# Designing a minibinder against a GlcG-related protein

The target was the adenosylcobalamin biosynthesis GlcG-related protein from Thioalkalivibrio.

Target sequence: MTNSLTRLVTGTAAALCLGLASSAQADVYTQRFMTLELANDIAMGAVEACREMGHQTAVVVVDRAGNDQVVLRDRMAGVQTIQIAGDKARAVTMSGTTSANFRDNREDIRMEMNHVDGIIMLAGGLPIEAAGSMLGAVGVSGAPGGDLDEECAQAGIDRVQERLDFVM

Starting binder: NEELERLKIVAKNVKKRYIRTEKKANKAKNKLKKMAGSLSSESAKKEFETRFRIYELKLERFEKAKAKYEELKEMIQ

Computed backbone of the complex, before any changes:
Amino acid sequence: MTNSLTRLVTGTAAALCLGLASSAQADVYTQRFMTLELANDIAMGAVEACREMGHQTAVVVVDRAGNDQVVLRDRMAGVQTIQIAGDKARAVTMSGTTSANFRDNREDIRMEMNHVDGIIMLAGGLPIEAAGSMLGAVGVSGAPGGDLDEECAQAGIDRVQERLDFVM
Amino acid sequence: NEELERLKIVAKNVKKRYIRTEKKANKAKNKLKKMAGSLSSESAKKEFETRFRIYELKLERFEKAKAKYEELKEMIQ
């Protein structure tokens, strides 16, 4: 028999569930990390795309914190291109936008930012995004112009785009 | 029900990419139109060819993103 006493006990449990919902607020974030394989596929895809356009480049993929995960230098790319590619990627993780957008939107602080180690205000860096959040970034250097570097970076991301689309 | 909600999230993200790629393709197209008025030198012609190939890549990205979005919309219906 479903009497008032049974319903009252059930009602008390419901009140506790409301309290549990309030306590479900988290004090930490969870973070997705790229596998080495995903990051390397992006980097190699960018190298290959630049080759198809006739240019040898360096490509650096960084995690969300800006730490190098993959560093590739094509045979004829200058050694300085490694640092520049990494610094383009770190400009992305710092600013939350492409390195070209950061450069174009924040020309007002360029002189100050030139003194910050580990970033550079040049096109050629793109975010790597999945499930509405940034996993890291890719930077490319060595093509004649940062917009061509950016196309190589985008081509690297394109090669894995379906894998990124279905990250849960 | 969980799978449907996941597809809606994916579709929302693909829609943002479709819109962004469309804007980039249109920007590249407009740059080509401006350049077409002054192709008097070999360097200008070579630059136009480079920009045309970039436009083709951007257009392809837009078309793929649009197609993917339409596919997801049908799956959600």
């Amino acid at each position: 028999m479903t009497n008032s006493l049974t319903r009252l006990v059930t009602g008390t449990a419901a009140a506790l569930c409301l309290g549990l919902a309030s306590s479900a607020q988290a004090d930490v974030y969870t973070q997705r990390f790229m596998t080495l394989e995903l990051a390397n596929d992006i980097a190699m895809g960018a190298v290959e795309a630049c080759r198809e356009m006739g240019h040898q480049t360096a490509v650096v993929v960084v995690d969300r914190a800006g730490n190098d995960q993959v560093v590739l230098r094509d045979r004829m790319a200058g050694v300085q291109t490694i640092q520049i590619a990494g610094d383009k990627a770190r400009a992305v993780t710092m600013s939350g936008t492409t390195s070209a957008n950061f450069r174009d939107n924040r020309e007002d602080i360029r002189m100050e930012m030139n003194h910050v180690d580990g970033i550079i205000m040049l096109a050629g860096g793109l975010p790597i995004e999945a499930a509405g959040s940034m996993l890291g970034a890719v930077g490319v250097s060595g093509a004649p112009g940062g917009d061509l570097d950016e196309e190589c970076a985008q081509a690297g991301i394109d090669r894995v785009q379906e894998r990124l689309d279905f990250v849960m | 029900n969980e799978e449907l909600e996941r597809l809606k999230i994916v579709a929302k993200n693909v829609k943002k990419r479709y819109i962004r790629t469309e804007k980039k393709a249109n920007k590249a197209k407009n740059k080509l139109k401006k350049m077409a008025g002054s192709l008097s030198s070999e360097s200008a012609k070579k630059e136009f060819e480079t920009r045309f190939r970039i436009y083709e890549l951007k257009l392809e990205r837009f078309e793929k993103a649009k197609a993917k979005y339409e596919e997801l919309k049908e799956m959600i219906q």

All structures and binding changes described here were computed, and none was checked by measurement.

## 1. Positions 13 and 58

Arginine in place of both Asn13 and Lys58 of the binder was predicted to strengthen binding greatly. Asn13, in the first helix, had only grazed the target's Ala131 and Gly132. Arg13 lay against Ala131 and hydrogen-bonded to the backbone of target Asp165 and Val167. In the second helix, Arg58 kept lysine's salt bridge to target Glu151. The new hydrogen bonds were a plausible source of the gain, though neither mutation was tested alone. This mutant became the parent.

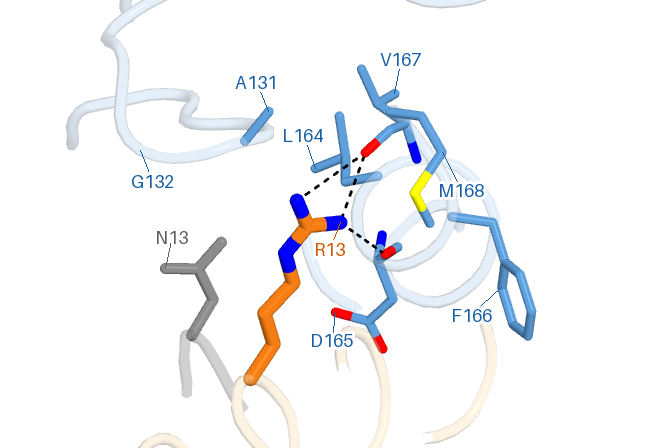
Asn13 to arginine near target Ala131, Asp165 and Val167, with the old side chain gray, the new orange and target residues blue. In every panel, a dashed line is a polar contact in that particular model; a bond that most other predictions lack is treated as absent in the text.

## 2. Positions 58 and 61

With threonine in place of Arg58 and glutamate in place of Arg61, predicted affinity fell sharply. Both arginines had formed salt bridges to target Glu151, and Arg61 another to Asp158. The mutant could not be placed reliably, perhaps because it removed two positive charges and added a negative one opposite an acidic helix.

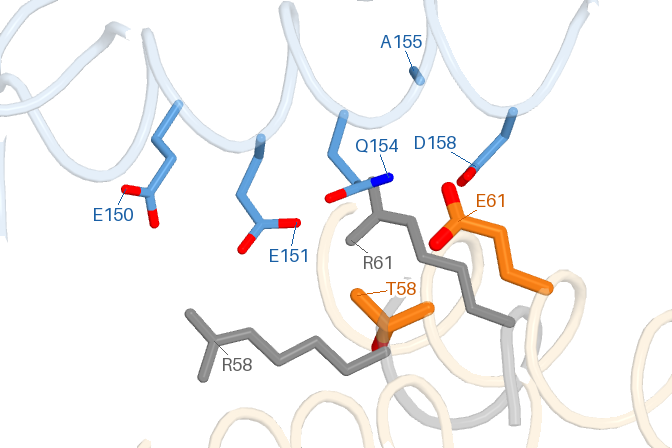
Arg58 to threonine and Arg61 to glutamate, with target Glu151, Gln154 and Asp158.

## 3. Positions 10 and 53

Alanine in place of Val10 and valine in place of Arg53 left predicted affinity about level. Ala10 still touched target Phe166 but no longer reached Asp165. The binder's Val53 only brushed the target's Met53, where arginine had rested. The parent was kept.

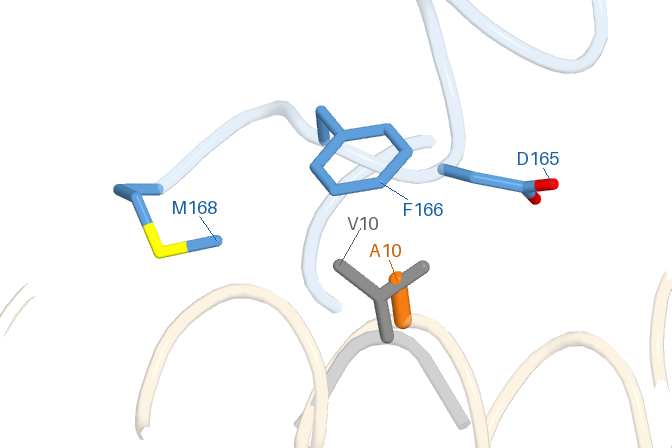
Val10 to alanine, beside target Asp165 and Phe166.

## 4. Positions 13 and 61

Tryptophan in place of Arg13, with histidine in place of Arg61, was predicted to weaken binding greatly. Trp13 covered target Ala131 and Gly132 but lost the backbone hydrogen bonds. His61, shorter and mostly uncharged, hydrogen-bonded to target Asp158 without replacing either salt bridge. The rings apparently could not substitute for arginine's polar contacts.

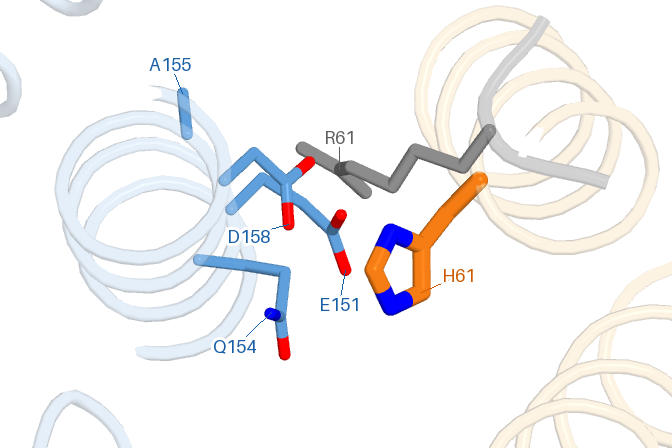
Arg61 to histidine, near target Glu151, Gln154 and Asp158.

## 5. Positions 61 and 68

Predicted affinity dropped steeply with leucine in place of Arg61 and phenylalanine in place of Lys68. Leu61 merely touched target Asp158, while Phe68, late in the second helix, traded a salt bridge to target Glu162 for contact with Glu162 and Phe166. Nonpolar side chains seemed poor partners for these carboxylates.

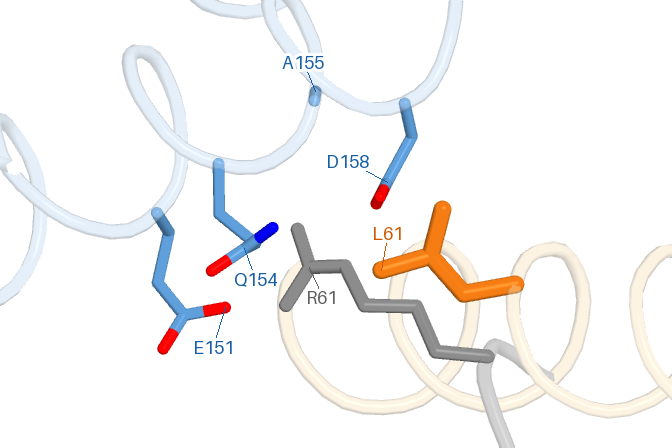
Arg61 to leucine, opposite target Glu151 and Asp158.

## 6. Positions 9 and 17

Threonine in place of Ile9 and lysine in place of Arg17 were together predicted to weaken binding substantially. Thr9 still met target Met168, with less nonpolar surface to offer. Lys17 stayed against target Gln161, but its salt bridge went to Asp158 instead of Asp165. Preserving charge had not preserved the pairing, which may have mattered.

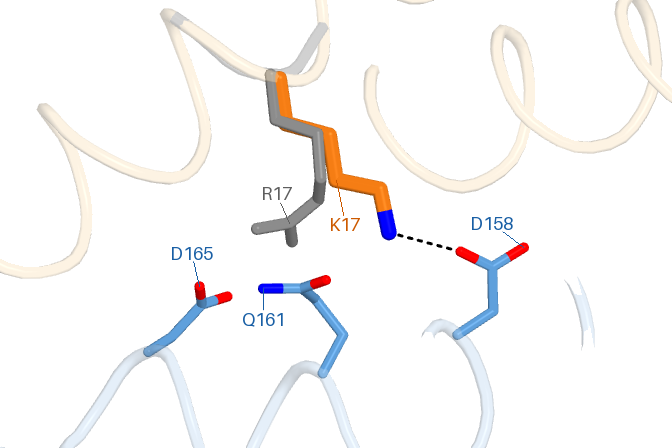
Arg17 to lysine, with target Asp158, Gln161 and Asp165.

## 7. Positions 9 and 10

The mutant with tyrosine in place of Ile9 and alanine in place of Val10 showed a large fall in predicted affinity. Tyr9 kept contact with target Met168 and added hydrogen bonds to the backbone of Ala131 and Gly132. Ala10 again lost target Asp165, and binder Arg51 lost some contact with target Asp147. The contacts did not readily explain so large a fall.

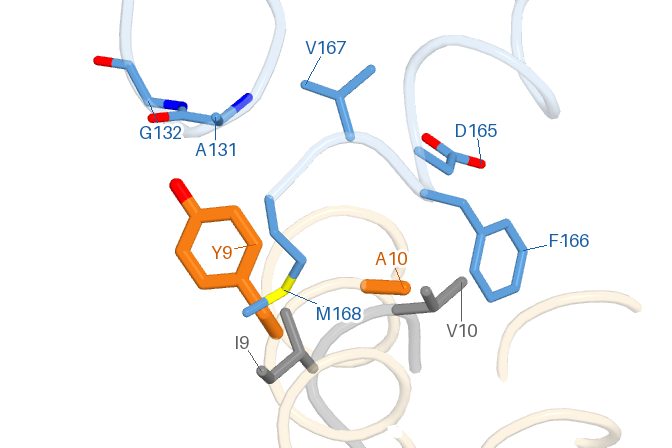
Ile9 to tyrosine and Val10 to alanine, near target Ala131, Gly132, Phe166 and Met168.

## 8. Positions 17 and 68

With tyrosine in place of Arg17 and leucine in place of Lys68, binding was predicted to weaken greatly. Tyr17 hydrogen-bonded to target Asp158, Leu68 found no stable partner, and the binder shifted on the target. The lost salt bridges to target Asp165 and Glu162 had probably helped position both helices.

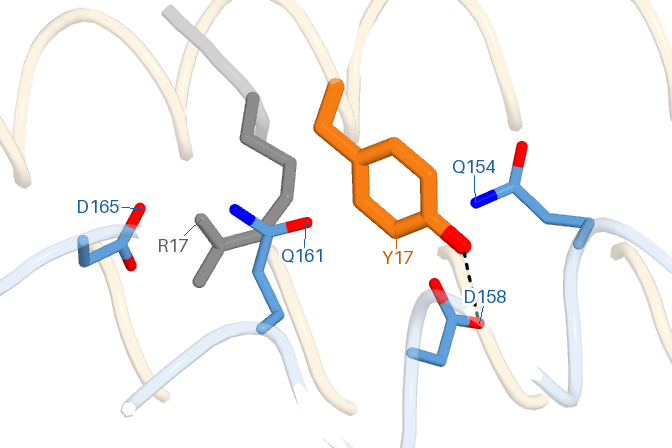
Arg17 to tyrosine, near target Asp158, Gln161 and Asp165.

## 9. Positions 10 and 13

Isoleucine in place of Val10 and methionine in place of Arg13 sent predicted affinity far down. Ile10 touched target Phe166 but not Asp165. Met13 retained contact with target Ala131, yet its side chain could not donate hydrogen bonds, suggesting that length alone was insufficient here.

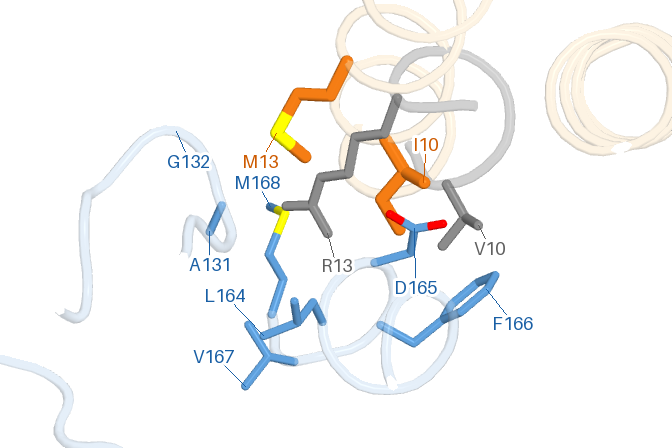
Val10 to isoleucine and Arg13 to methionine, beside target Ala131, Asp165, Phe166 and Val167.

## 10. Positions 61 and 68

Lysine in place of Arg61, with asparagine in place of Lys68, was predicted to weaken binding severely. No dependable binding arrangement emerged, so new contacts could not be assigned. Lysine lacks arginine's broad hydrogen-bonding group, and neutral asparagine could not form a salt bridge to target Glu162. Either might have contributed.

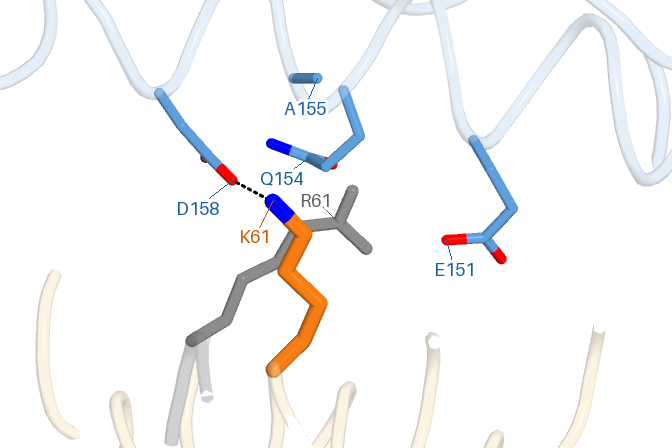
Arg61 to lysine, with target Glu151, Gln154 and Asp158.

## 11. Positions 13 and 17

Predicted affinity fell heavily with asparagine in place of Arg13 and glutamate in place of Arg17. Asn13 hydrogen-bonded to the backbone of target Asp165 but not Val167. Glu17 gave up the salt bridge to Asp165 and sat near target Asp158, where repulsion was likely. New contacts elsewhere, including a salt bridge from binder Lys24 to target Glu150, did not compensate.

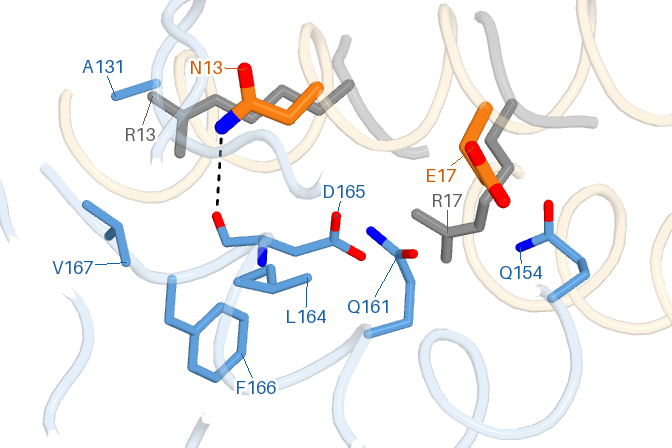
Arg13 to asparagine and Arg17 to glutamate, near target Gln161, Asp165 and Val167.

## 12. Positions 53 and 63

Valine in place of Arg53 and glutamine in place of Glu63 were predicted to strengthen binding. Val53 nestled against the target's Met53, as arginine had, and position 63 made no lasting contact before or after. The contacts therefore left the gain unexplained, although nonpolar valine is a reasonable neighbor for methionine. This mutant became the parent.

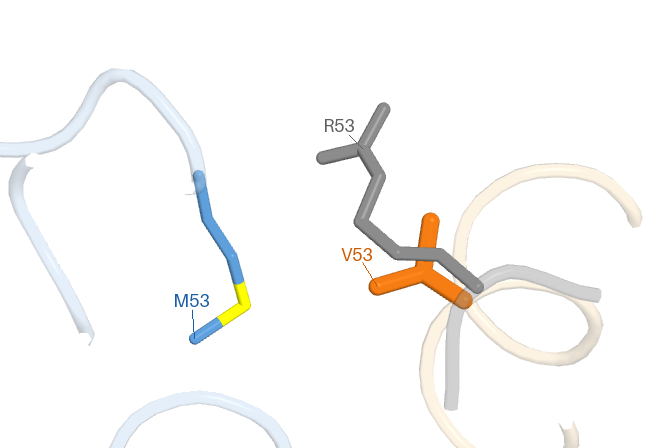
Binder Arg53 to valine, beside target Met53.

## 13. Positions 54 and 71

With valine in place of Ile54 and lysine in place of Glu71, predicted affinity fell. Ile54 had spanned target Leu148 and Glu151, whereas valine, one carbon smaller, reached only Glu151. Position 71 had no consistent partner in either form, making the lost hydrophobic contact the likelier cause.

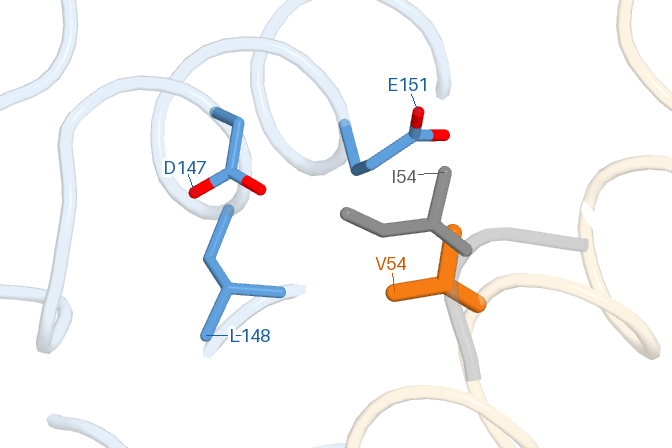
Ile54 to valine, near target Leu148 and Glu151.

## 14. Positions 6 and 10

Glutamine in place of Arg6 and alanine in place of Val10 were predicted to weaken binding. Gln6 kept the contact with target Met168, while Ala10 once more lost Asp165. Reduced packing or reduced positive charge could have been responsible, though Ala10 had been tolerated in mutant 3.

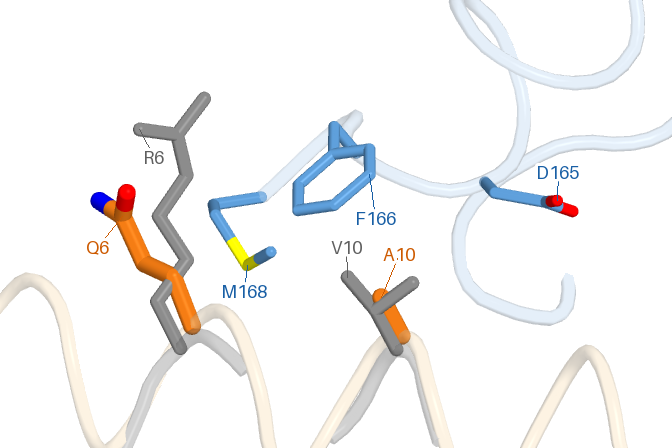
Arg6 to glutamine and Val10 to alanine, with target Asp165, Phe166 and Met168.

## 15. Positions 61 and 68

Lysine in place of Arg61 and methionine in place of Lys68 brought a large drop in predicted affinity. Lys61 bridged to target Asp158 but lost Glu151 and Gln154. Met68 lay along target Glu162, Asp165 and Phe166 without a salt bridge, and binder Ile54 lost target Leu148. Lysine seemed able to do only part of arginine's job.

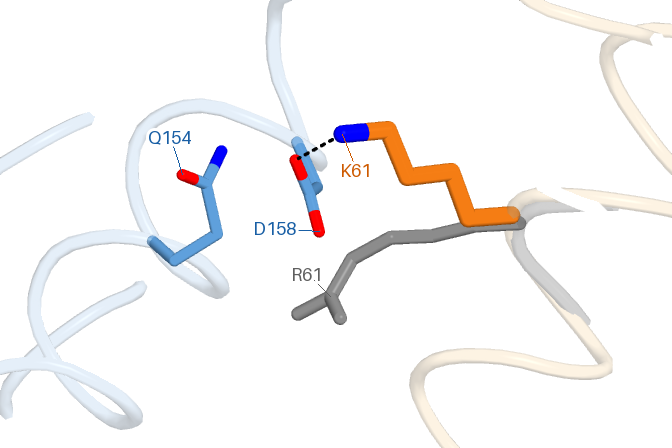
Arg61 to lysine near target Gln154 and Asp158, with the old binder overlaid on the new pose.

## 16. Positions 68 and 71

Binding was predicted to weaken with valine in place of Lys68 and lysine in place of Glu71. Val68 touched target Glu162 and Phe166, and Lys71 took over the salt bridge to Glu162. However, binder Leu7 and Ile9 lost target Phe166 and Met168, so moving the charge apparently failed to preserve the wider fit.

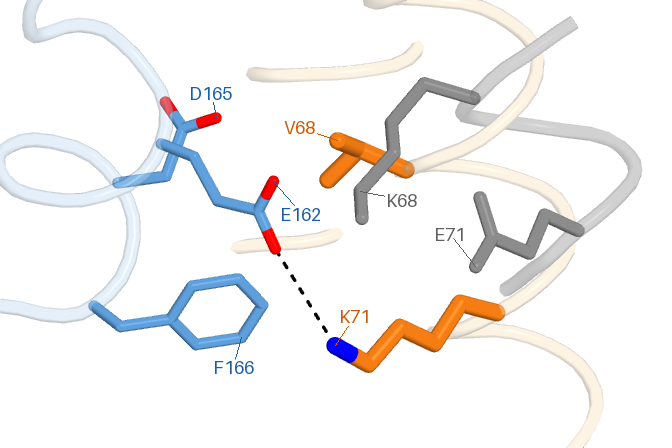
Lys68 to valine and Glu71 to lysine, near target Glu162 and Phe166.

## 17. Positions 6 and 13

With lysine in place of Arg6 and asparagine in place of Arg13, predicted affinity fell sharply. Lys6 still touched target Met168, but Asn13 held no persistent contact, and binder Leu7 and Ile9 again lost their partners. This supported the inference that Arg13 anchored the first helix.

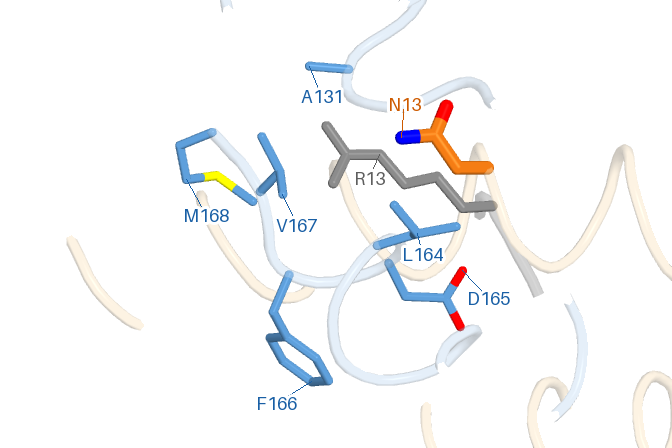
Arg13 to asparagine, near target Ala131, Asp165 and Val167.

## What the predictions favored

The best design was mutant 12, which carried Arg13, Val53, Arg58 and Gln63 and was predicted to bind far more strongly than the starting binder.

Final binder: NEELERLKIVAKRVKKRYIRTEKKANKAKNKLKKMAGSLSSESAKKEFETRFVIYELRLERFQKAKAKYEELKEMIQ

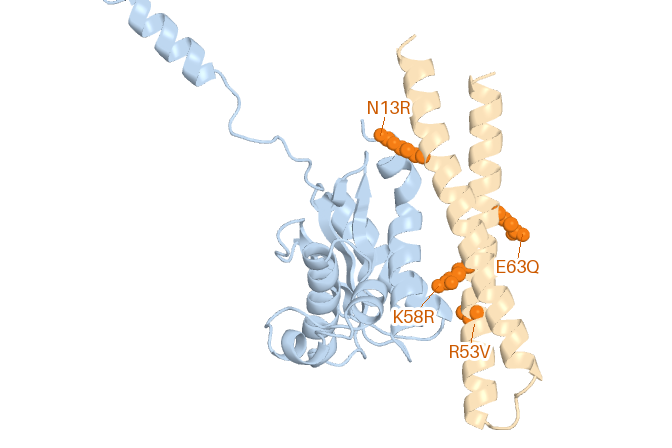
The final complex, with the target pale blue, the binder pale orange and side chains that differ from the start as orange spheres.

Because mutations came in pairs, individual preferences remained inferences. The predictions favored positive side chains facing the target's acidic residues: binder Arg61 between Glu151 and Asp158, Arg58 at Glu151, Arg17 at Asp165, Lys68 at Glu162 and Arg51 at Asp147. They also favored Arg13, which reached the target backbone at Asp165 and Val167. Every mutant that replaced Arg13, Arg17 or Arg61 had much lower predicted affinity, even with lysine at 17 or 61.

Around these polar contacts, the predictions favored aliphatic side chains: binder Ile9 at target Met168, Val10 at Phe166, Val53 at Met53 and Ile54 at Leu148. They argued against placing acids opposite the acidic surface, trading salt bridges for nonpolar contact, or shortening Ile54.